The target is the DNA/RNA-binding protein Alba from the TACK group.

Target sequence: MDIDSPQQKKLDREVADLSRELNTIYIGKKPVMSYVMAIITHFTTTDSKEVVLKARGRAITTAVDVAEIARRRFMKDINVSKVTIGTEEMPSREGEGRARMVSAIEITLTRE

Starting nanobody, numbered sequentially along its chain: EVQLVESGGGLVQAGGSLRLSCVASGITISNHLLAWYRQPPGNERDWVATILGDTTYYADSVKGRFTVSRDNAKNTLYLQMNSLEPEDTATYYCWDDDSDIWGQGTLVTVSS

Computed backbone of the complex, before any changes:
Amino acid sequence: MDIDSPQQKKLDREVADLSRELNTIYIGKKPVMSYVMAIITHFTTTDSKEVVLKARGRAITTAVDVAEIARRRFMKDINVSKVTIGTEEMPSREGEGRARMVSAIEITLTRE
Amino acid sequence: EVQLVESGGGLVQAGGSLRLSCVASGITISNHLLAWYRQPPGNERDWVATILGDTTYYADSVKGRFTVSRDNAKNTLYLQMNSLEPEDTATYYCWDDDSDIWGQGTLVTVSS
């Protein structure tokens, strides 16, 4: 019988938040195939039906390539279910007077 | 400090075989996502093969000819290359996804 305490409810919420983070791949400067393999391993080692790719600036092109390679060459049963675009504020570099504004994308891949 | 060192490259006649080694130090690679890449002269670095646990993946151009493997006791990643073709001429690099580290590369030249 599970204990239904405030501490257990807080822990359950923290686990859910961590699970959502574990469904997210941040696209950076690693090779395209590194991210493709991360998608494949995510879907094959977990029960998750979803992974989210997040990318900013020049990494946006990489994110699209990663999604397309994963879907077309490795896992034919996954689809792009959602694409969200936006702008994010990057912290100023030392010596710069203003924060940088960069383009951002989120691509959701879903397995049927 | 984490380091990957490739060896085993050289000159070989078409149809021949080579085995490349990648010895890891400063890190245990036994459950890492590991990969081989190659860079043909004057071209971009291309993905060749990946290993995670006991599961392997190969680029279409090398399937059936190349075998990636790992010896956990020696902390070493291998690439067995059979039926070599002149198009396999490249500098071969090992890559550890977990540490984001490349090796220095080993040159393979396949003569016709």

Every structure and every effect on binding here is a computational prediction, not a measurement.

## Trial 1

In the binder's CDR2, Leu52 rests on target Thr41, Thr55 has no stable contact, and Tyr57 meets target Met37 and Ile40. How would Leu52Asn + Thr55Ile + Tyr57Leu change the interaction?

It is predicted to strengthen it greatly, and this design becomes the reference. Asn52 touches target Met37 and hydrogen-bonds to Thr41, Ile55 covers target Met37, Thr41 and Thr44, and Leu57 adds target Phe74. Wider nonpolar coverage and a polar partner for the threonine probably suit this helical surface, though no mutation can be credited alone.

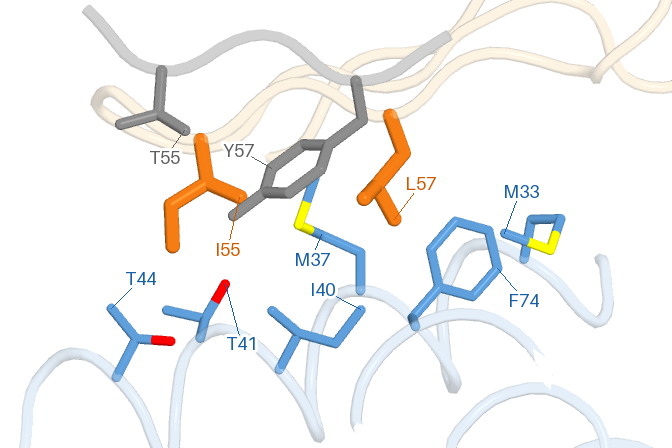
Tyr57Leu and Thr55Ile near target Met37, Thr41 and Phe74, with old side chains gray, new ones orange and target residues blue. Here and below, any dashes link polar atoms that lie close in one sampled model; the text goes by what most predictions agree on, which may be fewer bonds.

## Trial 2

Leu33 touches target Ser34 and Met37, Leu57 target Met37, Ile40 and Phe74, and Asp100 target Lys30. If we make Leu33Tyr + Leu57Ser + Asp100Tyr, do we lose affinity?

Yes, predicted affinity falls sharply. No reliable pose emerges, so contacts cannot explain why.

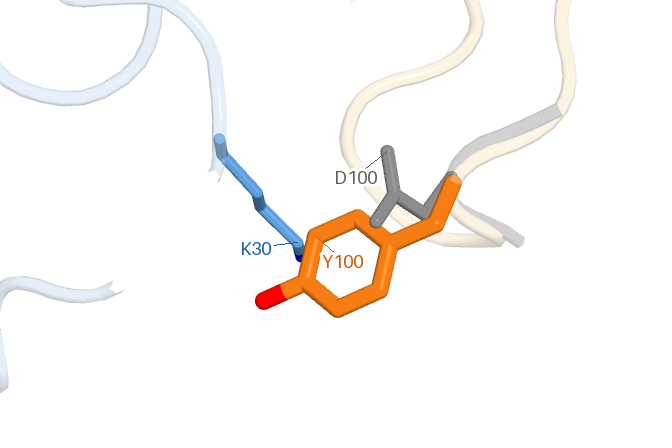
Asp100Tyr beside target Lys30, overlaid on the reference pose.

## Trial 3

Leu57 sits on the target's nonpolar patch. In CDR3, Asp100 touches target Lys30, and Asp97 holds that lysine by a salt bridge and a backbone hydrogen bond. How does Leu57Ile + Asp97Phe + Asp100Pro alter the interaction?

The modelled interaction is greatly diminished. The pose is uncertain, but removing two negative charges beside a lysine is a plausible cost.

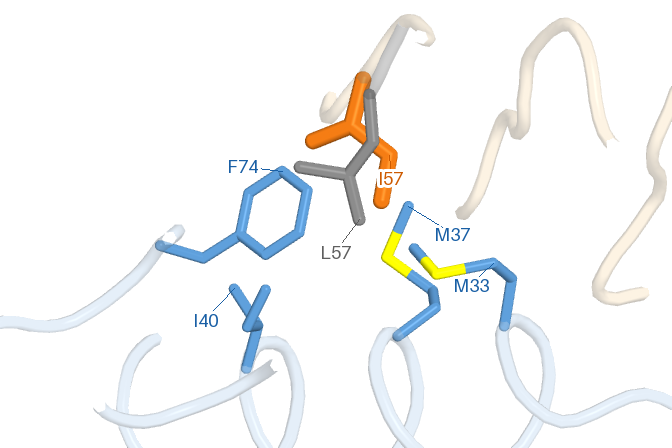
Leu57Ile near target Met37, Ile40 and Phe74, overlaid on the reference pose.

## Trial 4

Thr50 touches target Met37, Ile55 target Met37, Thr41 and Thr44, and CDR3's Trp95 target Lys30, Pro31 and Ser34. Is binding impaired by Thr50Tyr + Ile55Met + Trp95Tyr?

Yes, it is predicted to be impaired. Tyr50 adds target Met33 and hydrogen bonds to Ser34, Met55 trades target Thr41 for Ile40, and Tyr95 keeps only target Pro31. Binder residues 33, 52 and 57 lose contacts, suggesting that the new side chains unsettle their neighbors.

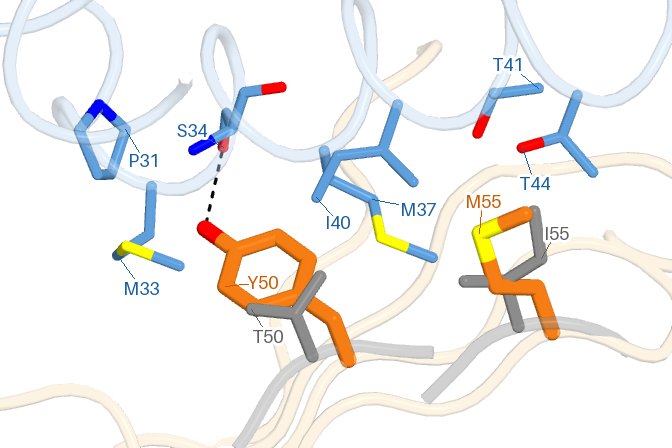
Ile55Met and Thr50Tyr near target Met33, Ser34, Met37 and Ile40.

## Trial 5

CDR2's Ile51 and Thr56 only graze target Met37, while Asp97 pairs with target Lys30. Is binding up, down or flat after Ile51Met + Thr56Ile + Asp97His?

Far down, by prediction. Met51 and Ile56 offer little contact, and His97 keeps the backbone hydrogen bond but not the salt bridge. Binder Asp60 also loses its bridge to target Arg73, so lost charge pairing may be responsible.

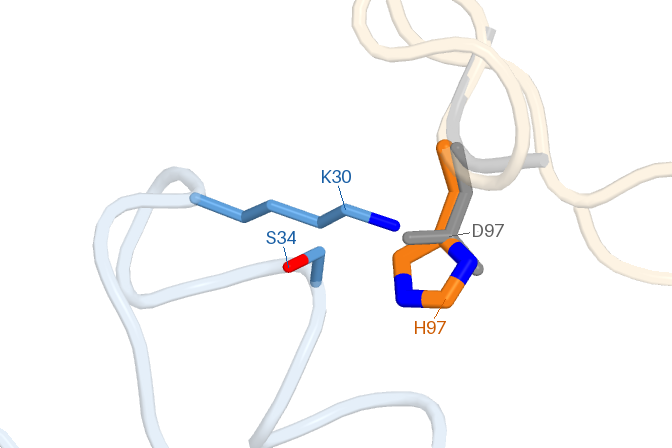
Asp97His with target Lys30 and Ser34.

## Trial 6

Thr50 rests on target Met37, Ile51 brushes it, and Leu57 spans target Met37, Ile40 and Phe74. How would Thr50Ile + Ile51Trp + Leu57Val change the interaction?

It is expected to weaken it greatly. Ile50 gains target Met33, but Trp51 finds no steady partner and Val57 loses target Ile40. Valine may be too short to fill the patch.

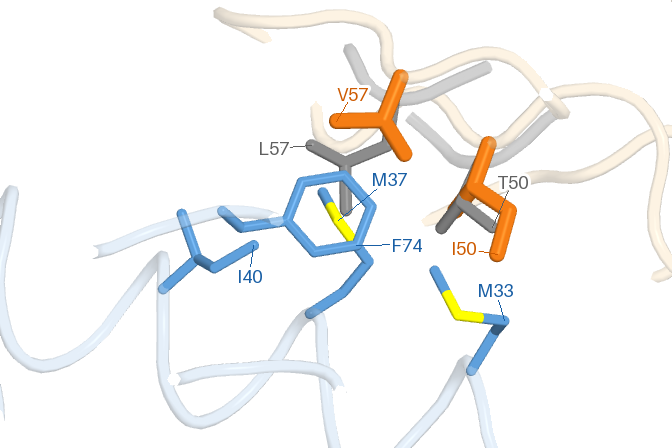
Leu57Val and Thr50Ile near target Met33, Met37, Ile40 and Phe74.

## Trial 7

Ile55 and Leu57 share target Met37, and Trp95 covers target Lys30, Pro31 and Ser34. If we make Ile55Phe + Leu57Ile + Trp95Thr, do we lose affinity?

Yes, computed affinity drops steeply. With no dependable pose, we can only suspect that reshaping these packing residues together spoils the fit.

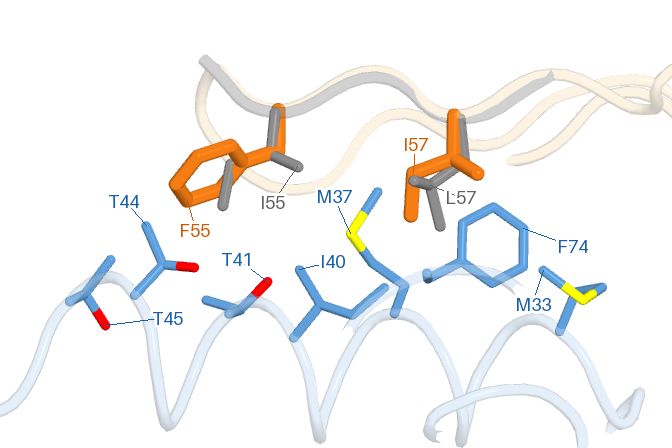
Ile55Phe and Leu57Ile near target Met37, Thr44 and Phe74, overlaid on the reference pose.

## Trial 8

Thr50 and Ile55 both meet target Met37, while Trp95 lies against the target's Lys30–Pro31 loop. How does Thr50Ser + Ile55Leu + Trp95Tyr alter the interaction?

It leaves the predicted interaction about the same, and the reference stays. Ser50 keeps target Met37, Leu55 touches target Met37 and Ile40, and Tyr95 target Pro31. Asp97 gains a hydrogen bond to target Ser34. Trial 4 also contains Tyr95, so its decline probably involves Tyr50 or Met55.

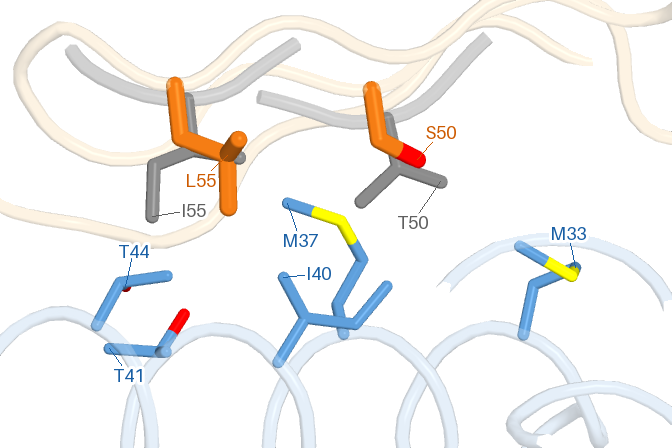
Ile55Leu and Thr50Ser near target Met37, Ile40 and Thr41.

## Trial 9

Leu33 touches target Ser34 and Met37, Thr50 shares that methionine, and Asp97 bridges to target Lys30. Is binding impaired by Leu33Tyr + Thr50Ile + Asp97Gln?

Yes, predicted binding is severely impaired. The binder cannot be placed reliably, but crowding around the methionine and the missing charge are possible causes.

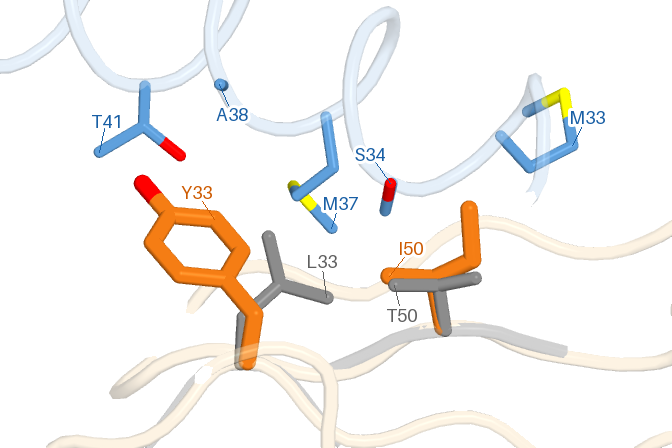
Leu33Tyr and Thr50Ile near target Ser34, Met37 and Ala38, overlaid on the reference pose.

## Trial 10

CDR1's Leu33 meets target Ser34 and Met37, while Thr28 in CDR1 and Gly53 in CDR2 have no lasting contact. Is binding up, down or flat after Thr28Asn + Leu33Ile + Gly53Leu?

Up, by prediction, and all three mutations enter the reference. Ile33 sits against target Met37 and Ala38, Leu53 skims target Thr41 and Thr45, and Asn28 stays unengaged. Asp97 gains a hydrogen bond to target Ser34. Isoleucine's branching may fit the helix better, though its effect is not isolated.

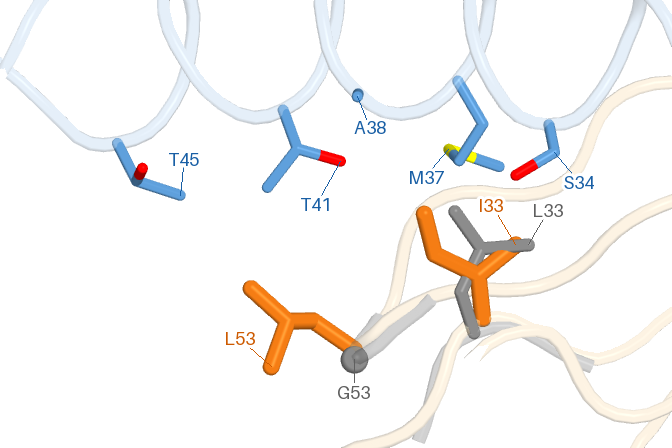
Leu33Ile and Gly53Leu near target Met37, Ala38, Thr41 and Thr45.

## Trial 11

Thr50 touches target Met37, Leu57 the nonpolar patch around it, and Asp100 target Lys30. How would Thr50Ser + Leu57Phe + Asp100Ser change the interaction?

It is predicted to weaken it substantially. Ser50 and Phe57 keep the same partners, but Ser100 hardly reaches the lysine. Asn52 and Ile55 lose target Met37, perhaps displaced by the larger ring.

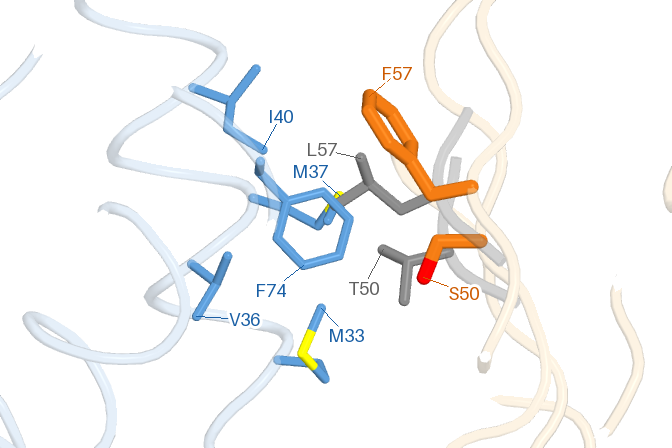
Leu57Phe and Thr50Ser near target Met37, Ile40 and Phe74.

## Trial 12

Ile51 grazes target Met37, Asn52 hydrogen-bonds to target Thr41, and Ile55 covers both, plus target Thr44. If we make Ile51Phe + Asn52Met + Ile55Met, do we lose affinity?

Yes, modelled affinity falls heavily. Phe51 has no stable contact, Met52 keeps only target Met37, and Met55 touches only target Ile40. Ile33 also loses its packing. The missing hydrogen bond and looser fit are likely contributors.

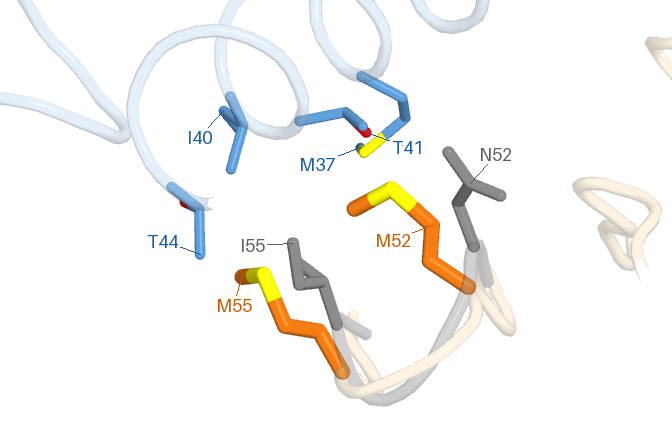
Ile55Met and Asn52Met near target Met37, Ile40, Thr41 and Thr44.

## Trial 13

Thr50 and Asn52 meet target Met37, Asn52 also bonds to target Thr41, and Leu53 brushes target Thr41 and Thr45. How does Thr50Gln + Asn52Leu + Leu53Ile alter the interaction?

The computed interaction is much diminished. No trustworthy pose is available, though leucine's side chain cannot replace asparagine's hydrogen bond, which may matter.

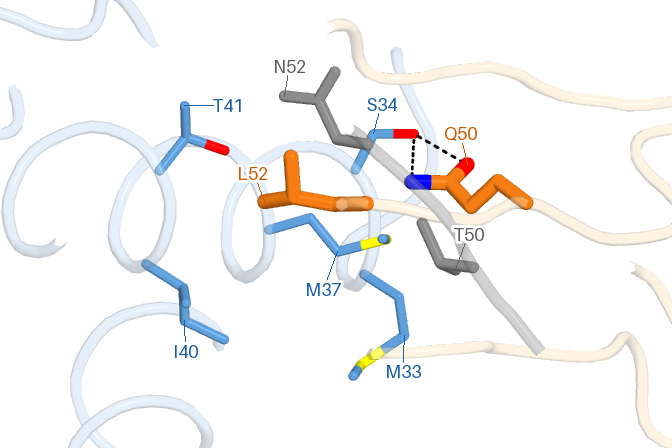
Thr50Gln and Asn52Leu near target Met37 and Thr41.

## Trial 14

Leu53 skims target Thr41 and Thr45, Asp97 bonds to target Lys30 and Ser34, and Asp98 just reaches that lysine. Is binding impaired by Leu53Trp + Asp97Leu + Asp98Thr?

Yes, a large loss is predicted. The pose is unresolved, but stripping negative charge from CDR3 is again a candidate cause.

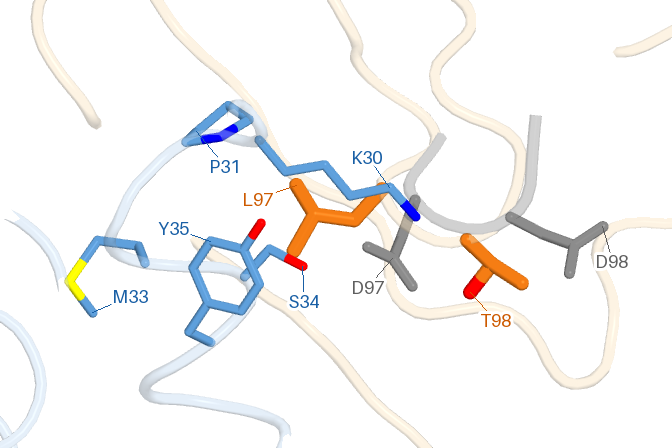
Asp97Leu and Asp98Thr near target Lys30 and Ser34, overlaid on the reference pose.

## Trial 15

Ile33 meets target Met37 and Ala38, Ile55 lies farther along that helix, and Asp97 holds target Lys30 and Ser34. Is binding up, down or flat after Ile33Thr + Ile55His + Asp97Met?

Sharply down in the prediction, with no settled pose. Making two packing residues polar while removing a charge probably mismatches both surfaces.

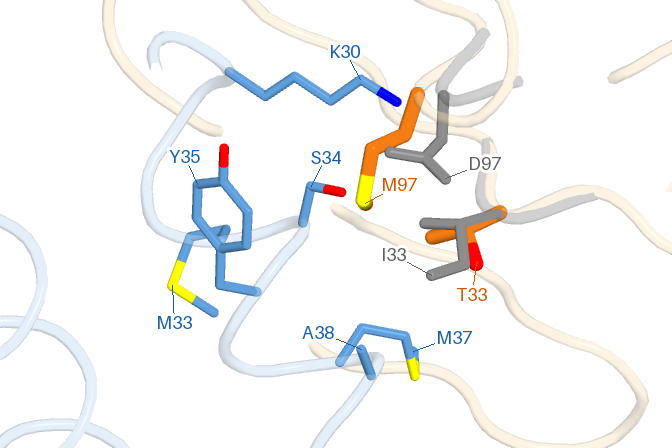
Asp97Met and Ile33Thr near target Lys30, Ser34 and Met37, overlaid on the reference pose.

## Trial 16

Ile33 touches target Met37 and Ala38, Thr50 target Met37, and Trp95 target Lys30, Pro31 and Ser34. How would Ile33Asp + Thr50Leu + Trp95Met change the interaction?

It is expected to weaken it. Asp33 loses target Ala38, Leu50 adds target Met33, and Met95 retains only target Pro31. Ile55 and Leu57 both lose target Met37, which may outweigh gains such as binder Asp54 reaching target Thr45.

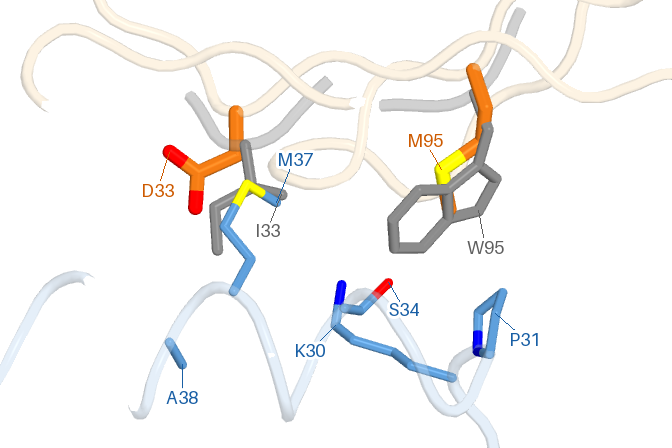
Trp95Met and Ile33Asp near target Lys30, Pro31, Met37 and Ala38.

## Trial 17

Asn52 bonds to target Thr41, Leu57 covers target Met37, Ile40 and Phe74, and Asp98 grazes target Lys30. If we make Asn52His + Leu57Arg + Asp98Phe, do we lose affinity?

Yes, predicted affinity plunges, and the pose shifts. His52 only brushes target Ala38, Arg57 has no steady partner, and Phe98 lands on target Tyr26, Ile27 and Arg56. A charged arginine probably suits the nonpolar patch poorly.

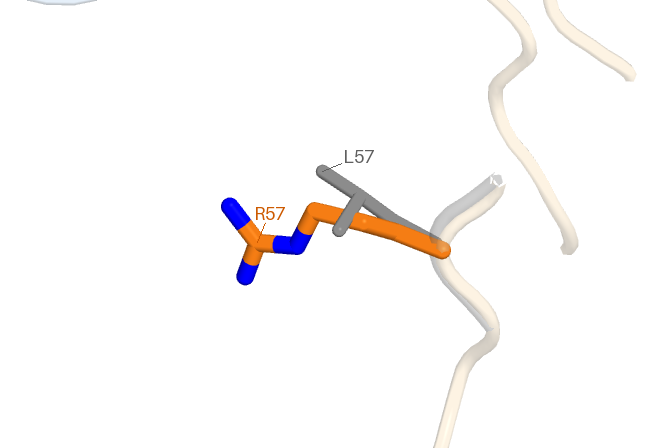
Leu57Arg, with the reference binder overlaid on the new pose and no target residue near enough to draw.

## Trial 18

Ile51 lightly touches target Met37, while Ile55 and Leu57 press against it and its neighbors. How does Ile51Phe + Ile55Leu + Leu57Pro alter the interaction?

The modelled interaction is greatly diminished. No credible pose shows why, though proline could distort the CDR2 backbone.

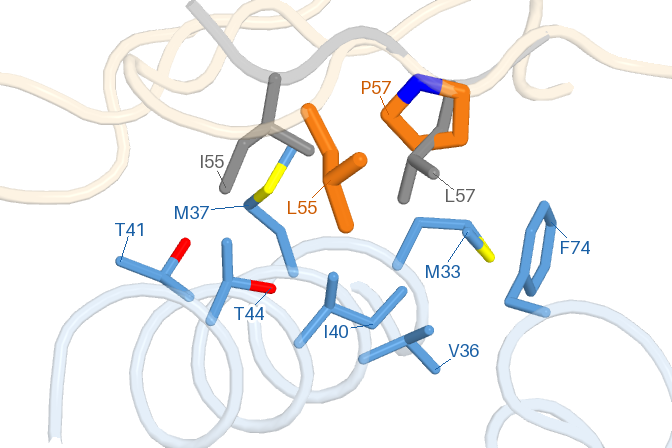
Leu57Pro and Ile55Leu near target Met37, Ile40 and Phe74, overlaid on the reference pose.

## What this target wants

The best design comes from trial 10 and is predicted to bind far better than the start. It carries Thr28Asn + Leu33Ile + Leu52Asn + Gly53Leu + Thr55Ile + Tyr57Leu.

Final sequence: EVQLVESGGGLVQAGGSLRLSCVASGINISNHILAWYRQPPGNERDWVATINLDITLYADSVKGRFTVSRDNAKNTLYLQMNSLEPEDTATYYCWDDDSDIWGQGTLVTVSS

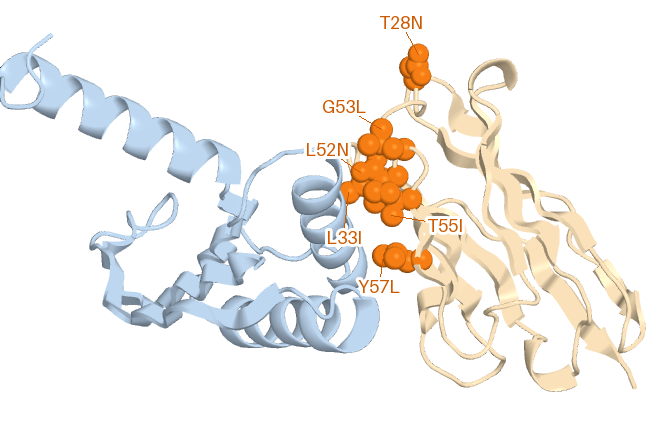
The final complex, with the target pale blue, the binder pale orange and side chains that differ from the start as orange spheres.

The predictions favor medium-sized aliphatic side chains around target Met37, supplied by binder Ile33, Ile55 and Leu57, with a small residue at 50 and Asn52 to hydrogen-bond with target Thr41. At the target's Lys30–Pro31 loop, they favor an acidic Asp97 and an aromatic residue at 95, with Asp100 alongside. The binder's framework, never varied here, completes the interface: Tyr37 and Trp102 meet target Pro31, Trp47 meets target Met33 and Phe74, and Asp60 pairs with target Arg73.

The predictions argue against replacing binder Asn52, Leu57 or Asp97, since every variant that does so fares far worse, and against enlarging Thr50. Because the mutations always come in groups, these preferences are inferences from recurring patterns.